Point mutations in a nanobody against a cupin domain protein

The target was a cupin type-2 domain-containing protein from an Acidobacteriota bacterium.

Target sequence: MTPQEIRASALDSNQIGSSGLPGVHTKVVFGDPSRPNFYTILLFVSPHTTIQAHSHRDDRIATVVSGEWHFGYGDHFDAKSLKTLPPGSVYSEPGGIGHNHFARTDAEAVIVEISGYGPTDTHYFDARNDPKSRESK

Starting nanobody, numbered sequentially: QVQLQESGGGLVQAGGSLRLSCAASGSDFILLPAGWYRQAPGKLRELVAAIAFSGFAYYADSVKGRFTISRDNAKNTVYLQMNSLKAEDTAVYYCNAAVLRGLDVERYWGQGTQVTVSS

Backbone model:
């Protein structure tokens, strides 16, 4: 399957944690991320997508399934601190408001598997970066 | 399509051990999170253990410390090692897994394997 085919298919699927951010789609593959249970989701991230610094209430473990994921910890997106994570890479997303992280894709779409014990949420460090707070003309 | 085949069930005395396997077969897929569920007569089906593609595992309180879930991604197989079995563990055990095909996620159930623990 080509990157274009992956991108097109992913755009048809929206789940908890992906609403309103173009280029990021979430699909639940196990459990219910809104409930206090083990859950697993997939993130489908289109090429050339920047995800601003945000946190989740729960501790999460992530694995890069395909593509090259550029990931960093911090309160503000910083391209210099991004680490390139190839497929098979495993990393953690510590829970809590003070534990922010950010990411970017380049030319290639990326699929990331994320597991945790719900309920999960998404809180942007800078509220102006929350896709739900944006207004279009 | 993809099929899940459970094996390893049977009759065992209390305190004994069994190892269940769930092998996924088919073409052009990635086996994502998988889990073992069980259903005893007259009871609702309950989650026993689950394991993510990463190997991150979850266990129901009733089996924690006695059961171990693991996976071999090269063989598309998930295992449930059941130790210190009790009569309460008697049930039909079902494998459930999510499968990624391109960008589509599909869910599959196995047909189940009987585990019977005699006292």
């Amino acid at each position: 399957m080509t990157p274009q085919e992956i991108r097109a298919s992913a755009l048809d699927s929206n789940q908890i944690g992906s609403s309103g951010l173009p280029g990021v789609h979430t699909k639940v593959v196990f459990g219910d991320p809104s409930r206090p249970n083990f859950y697993t989701i997939l993130l489908f991230v289109s090429p050339h997508t920047t995800i601003q610094a945000h946190s989740h209430r729960d501790d999460r473990i992530a694995t890069v399934v395909s593509g090259e994921w550029h990931f960093g910890y911090g309160d503000h997106f910083d391209a210099k601190s991004l680490k390139t994570l190839p497929p098979g890479s495993v990393y953690s997303e510590p829970g809590g408001i003070g534990h922010n992280h950010f990411a970017r894709t380049d030319a290639e779409a990326v699929i990331v598997e994320i597991s945790g014990y719900g309920p999960t949420d998404t809180h942007y460090f800078d509220a102006r970066n929350d896709p739900k707070s944006r207004e279009s003309k | 399509q993809v099929q899940l085949q459970e094996s390893g069930g049977g009759l065992v005395q209390a305190g004994g051990s069994l190892r269940l396997s769930c092998a996924a077969s088919g073409s052009d897929f990635i086996l994502l999170p998988a889990g073992w569920y069980r259903q005893a007569p007259g009871k609702l089906r309950e989650l026993v253990a689950a394991i993510a593609f990463s190997g991150f595992a979850y266990y129901a309180d009733s089996v924690k410390g006695r059961f171990t879930i693991s996976r071999d991604n090269a063989k598309n197989t998930v295992y449930l090692q059941m130790n210190s079995l009790k009569a309460e563990d008697t049930a039909v055990y079902y494998c459930n897994a999510a499968v990624l095909r391109g960008l589509d996620v599909e869910r599959y159930w196995g047909q189940g394997t009987q585990v019977t623990v005699s006292s």

All structures and binding effects described here were predicted by computer, not measured.

With F56M, in CDR2, predicted affinity rose. Phe56 had rested against the target's Phe38, Ile61 and Ser115. Methionine kept these contacts and also reached Gly116, perhaps because a flexible chain follows this surface better than a rigid ring. The binder's Ser54 also gained a backbone hydrogen bond to the target's Glu113. This mutant became the parent.

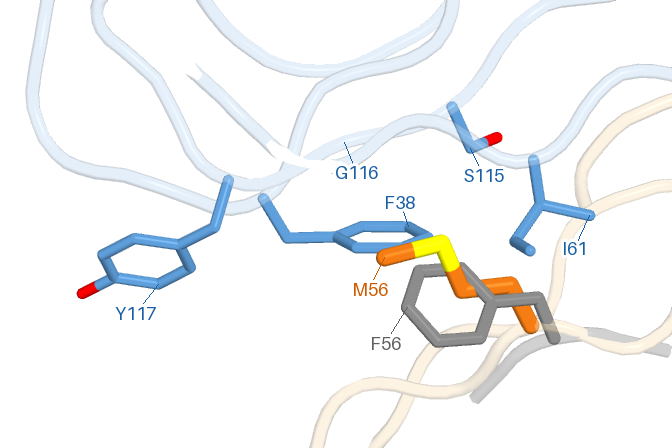
F56M near target Phe38, Ile61, Ser115 and Gly116, with the old side chain gray, the new one orange and target residues blue. Only one of the repeated predictions is pictured each time, with dashes for its possible hydrogen bonds; some don't hold up in repeat predictions, and the text doesn't count them.

L103G, in CDR3, came out behind in the prediction. Leu103 had lain against the target's Phe44, which glycine hardly reached. Losing that nonpolar cover probably explained the drop, and leucine stayed.

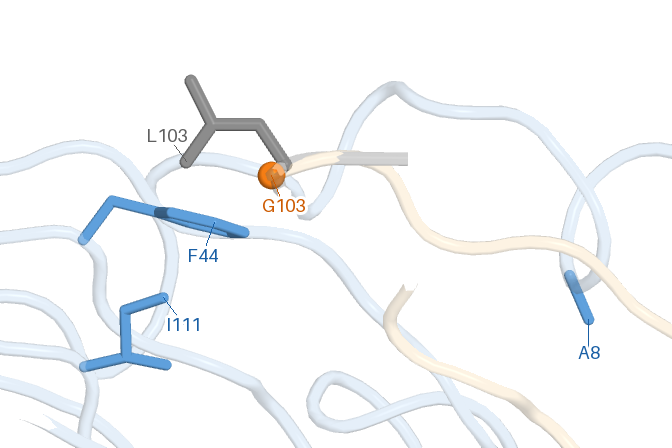
L103G beside target Ala8, Phe44 and Ile111.

The CDR1 mutant L32W was expected to be a much weaker binder. Leu32 had contacted the target's Leu42. Tryptophan added Val65 and a hydrogen bond to Glu113, but the nanobody shifted, and its Ile30 lost the target's Val65. The indole apparently found room only by disturbing the wider fit.

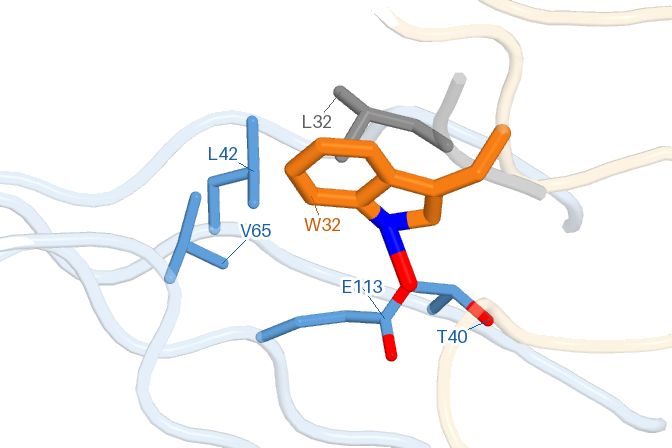
L32W among target Thr40, Leu42, Val65 and Glu113.

Predicted affinity fell sharply with M56I. Methionine had spanned the target's Phe38, Ile61, Ser115 and Gly116, whereas isoleucine left the nanobody without a reliable placement. Branching next to the backbone, which neither methionine nor phenylalanine has, may have been the obstacle.

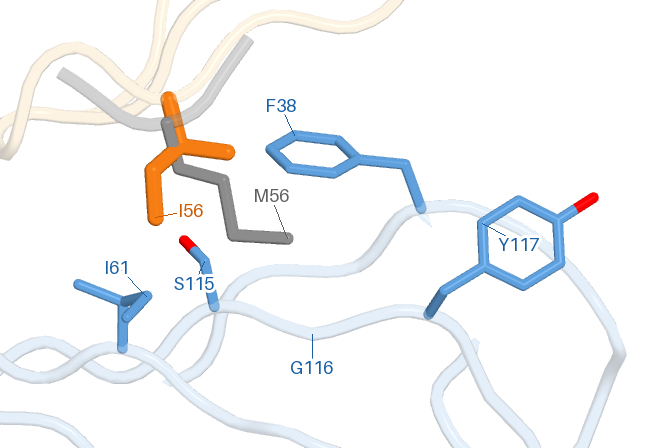
M56I with target Phe38, Ile61, Ser115, Gly116 and Tyr117.

P33N, in CDR1, left predicted affinity about where it was. Proline had sat on the target's Val29 and Thr40, while asparagine touched Phe30 and hydrogen-bonded to Thr40. Val29 gained contact with the binder's Leu32 but lost it with Val105. These exchanges seemed to cancel, and the parent was kept.

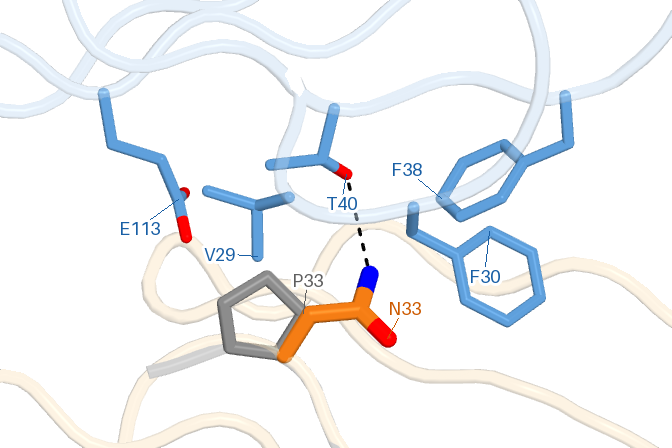
P33N near target Val29, Phe30, Phe38 and Thr40.

R107L, in CDR3, was predicted to destabilize the complex. Arg107 had donated a hydrogen bond to the backbone of the target's Val29, a residue that leucine could only lean against. The nanobody moved, gaining some contacts through Pro33 and Ala98 but losing those of Ile30, Ser54 and Leu103. The arginine's bond may have helped hold its orientation.

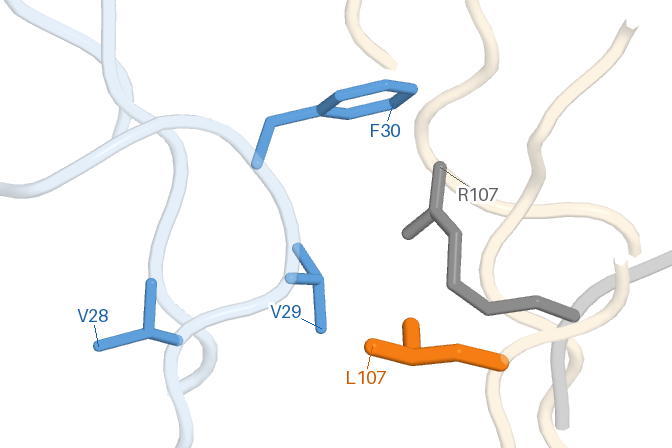
R107L alongside target Val28, Val29 and Phe30.

The prediction put A52G, in CDR2, far behind the parent. Ala52 had only grazed the target's Phe38, Thr40, Glu113 and Ser115, yet glycine gave no dependable binding arrangement. Such light contacts did not explain the loss, though the methyl may have filled a small space or steadied the loop.

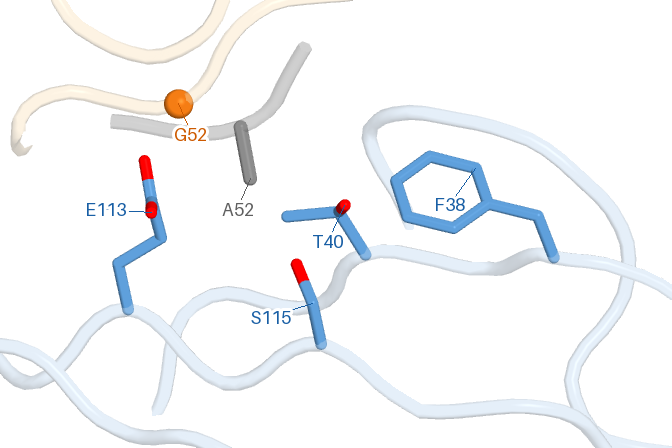
A52G facing target Phe38, Thr40, Glu113 and Ser115.

With L103P, predicted affinity fell. Proline scarcely touched the target's Phe44, where leucine had fitted closely, and a new contact between the binder's Pro33 and the target's Phe30 did not compensate. Like glycine, proline was probably too short.

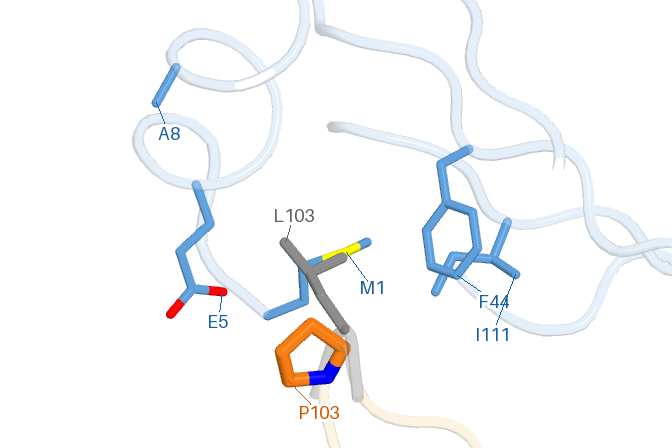
L103P near target Ala8, Phe44 and Ile111.

A52Q was predicted to destabilize the complex severely. In place of alanine's light touch on the target's Phe38, Thr40, Glu113 and Ser115, there was no well-defined docking position. Together with the glycine result, this suggested a tight site that needed a methyl and had little room for more.

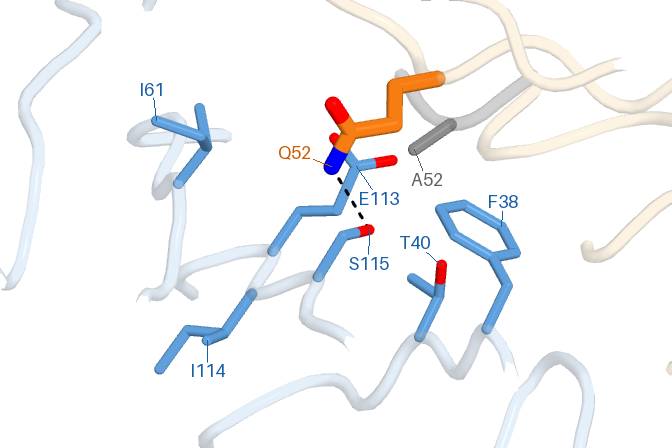
A52Q among target Phe38, Thr40, Ile61, Glu113 and Ser115.

The P33V mutant was expected to be a much stronger binder. Valine retained proline's contacts with the target's Val29 and Thr40, added Phe30 and made a backbone hydrogen bond to Glu113. The backbone bond from the binder's Ser54 switched from Glu113 to the target's Thr63. Proline has no amide hydrogen to donate, but asparagine had one and brought no gain, so valine's compact, nonpolar shape probably mattered too. This mutant, carrying F56M+P33V, became the parent.

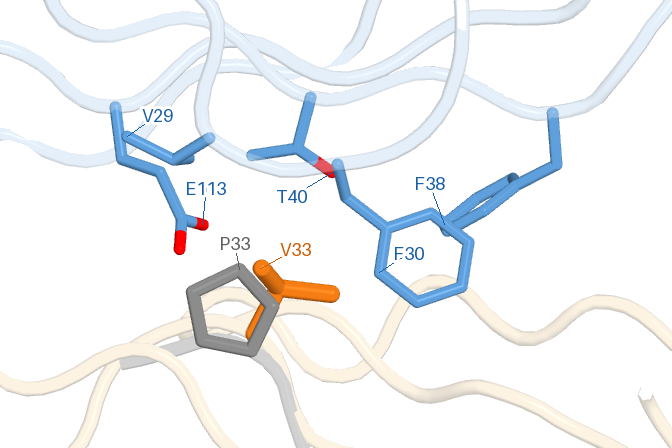
P33V with target Val29, Phe30, Thr40 and Glu113.

D104S, in CDR3, made no real difference to predicted affinity. Neither aspartate nor serine touched the target consistently, so removing the charge seemed to matter little. Asp104 was retained.

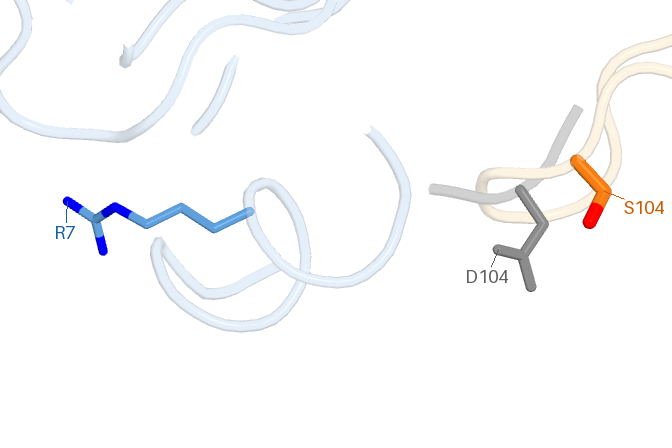
D104S and target Arg7.

F53L, in CDR2, was predicted to stabilize the complex. Phe53 had covered the target's Thr63 and Val65, and its backbone had hydrogen-bonded to Glu113. Leucine kept Thr63 and the bond but gave up Val65. The contacts alone did not account for the gain, although a smaller side chain may have settled in more easily. F53L joined the parent.

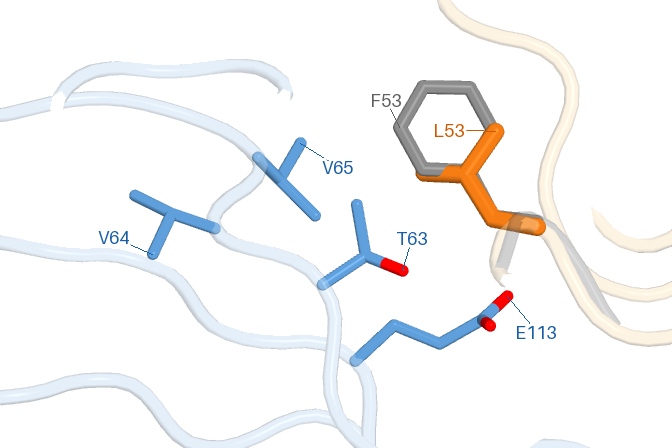
F53L beside target Thr63, Val65 and Glu113.

V33F came out far behind in the prediction. Phenylalanine preserved valine's contacts with the target's Val29, Phe30, Thr40 and Glu113, and added Phe38. However, the binder's Ala50 lost the target's Phe30 and Phe38, and its Val105 lost Val29. The ring probably propped its neighbors away from the surface.

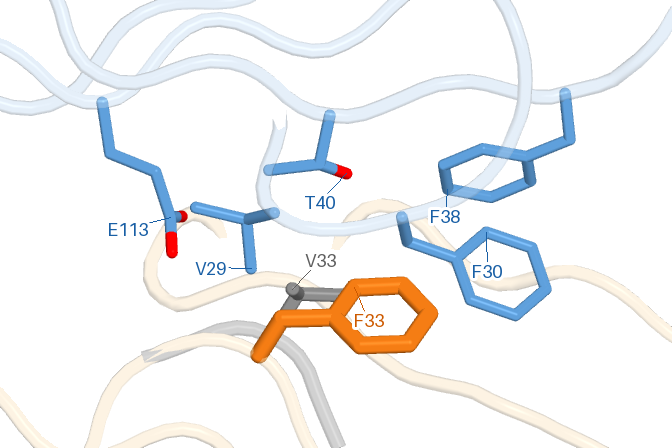
V33F among target Val29, Phe30, Phe38, Thr40 and Glu113.

Predicted affinity held roughly steady with L32N. Asparagine traded leucine's contact with the target's Leu42 for a hydrogen bond to Glu113, while the binder's Val105 moved onto Leu42. Since tryptophan had also bonded to Glu113 and fared poorly, size seemed more important here than polarity. The parent kept Leu32.

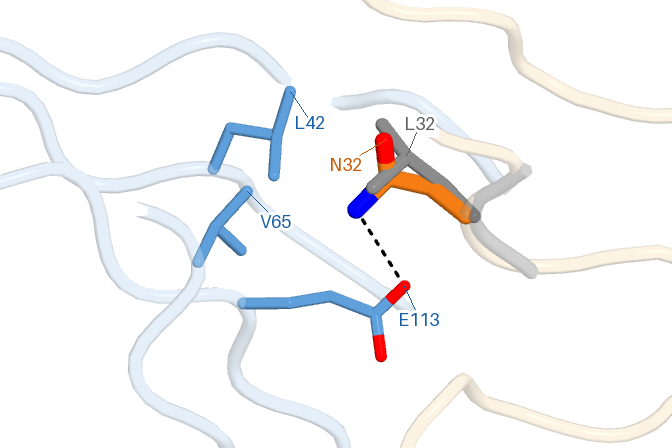
L32N near target Leu42, Val65 and Glu113.

L53V came out level with the parent in the prediction. Like leucine, valine touched the target's Thr63 and kept the backbone bond to Glu113. It also rested against Glu113, and the binder's Leu103 picked up the target's Glu5, with no net benefit. Either aliphatic residue appeared to fit, and leucine remained.

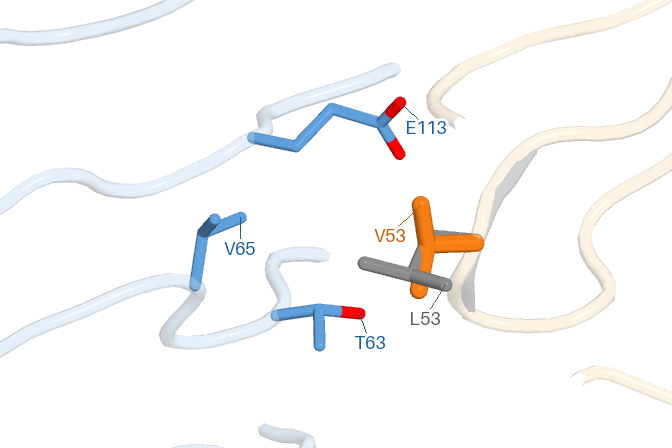
L53V with target Thr63, Val65 and Glu113.

The L103K mutant was expected to bind about as well as the parent. Lysine lay against the target's Phe44 as leucine had, presumably using the hydrocarbon part of its side chain. Set beside glycine and proline, this pointed to reach as the main requirement. The mutation was not carried forward.

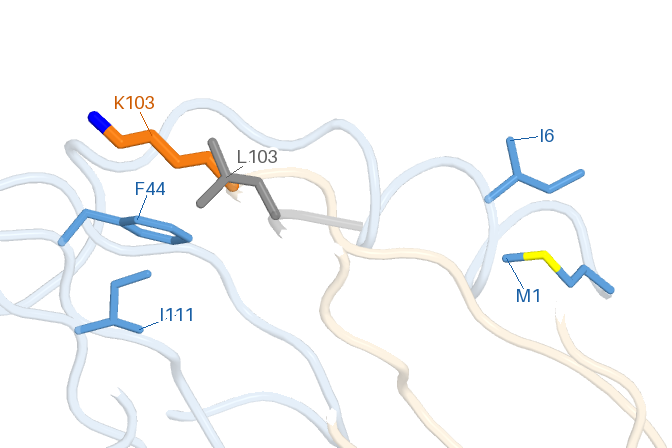
L103K beside target Met1, Ile6, Phe44 and Ile111.

The best design overall was P33V+F53L+F56M. It came out far ahead of the starting nanobody in the prediction, with a confidently modelled interface.

Final sequence: QVQLQESGGGLVQAGGSLRLSCAASGSDFILLVAGWYRQAPGKLRELVAAIALSGMAYYADSVKGRFTISRDNAKNTVYLQMNSLKAEDTAVYYCNAAVLRGLDVERYWGQGTQVTVSS

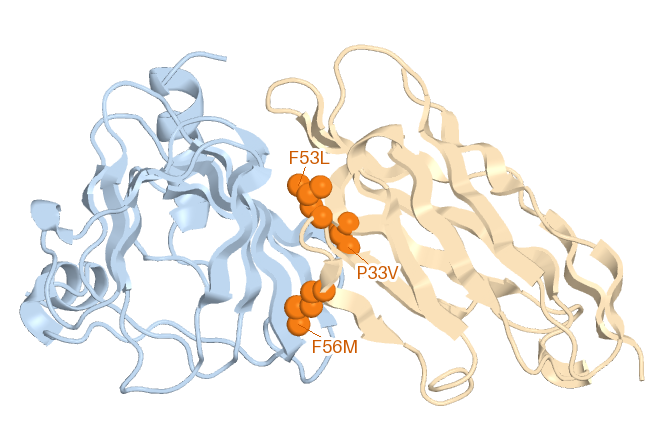
The final complex, with the target pale blue, the nanobody pale orange and the mutated side chains as orange spheres.

The predictions favored a close, largely nonpolar fit against the target's strands. Its Val29, Phe30 and Thr40 were best served by a compact valine at binder position 33, with the binder's Leu47, Ala50 and Val105 adding cover on Val29 or Phe30. The target patch of Phe38, Ile61, Ser115 and Gly116 favored a flexible methionine at 56, with the binder's Tyr58 alongside on Phe38 and Tyr117. Target Thr63 suited leucine or valine at 53, and Phe44 called for a side chain at 103 long enough to reach it, such as leucine or lysine. Position 32 accepted leucine or asparagine, and 104 tolerated losing its charge.

The favored polar contacts all involved a backbone: binder residues 33 and 53 bonded to the target's Glu113, binder Ser54 to its Thr63, and binder Arg107 to the main chain of its Val29. The predictions argued against replacing that arginine with leucine, changing Ala52 to glycine or glutamine, putting isoleucine at 56 or shortening 103. They also disfavored large rings at 32 and 33, which made more contacts of their own but cost their neighbors theirs.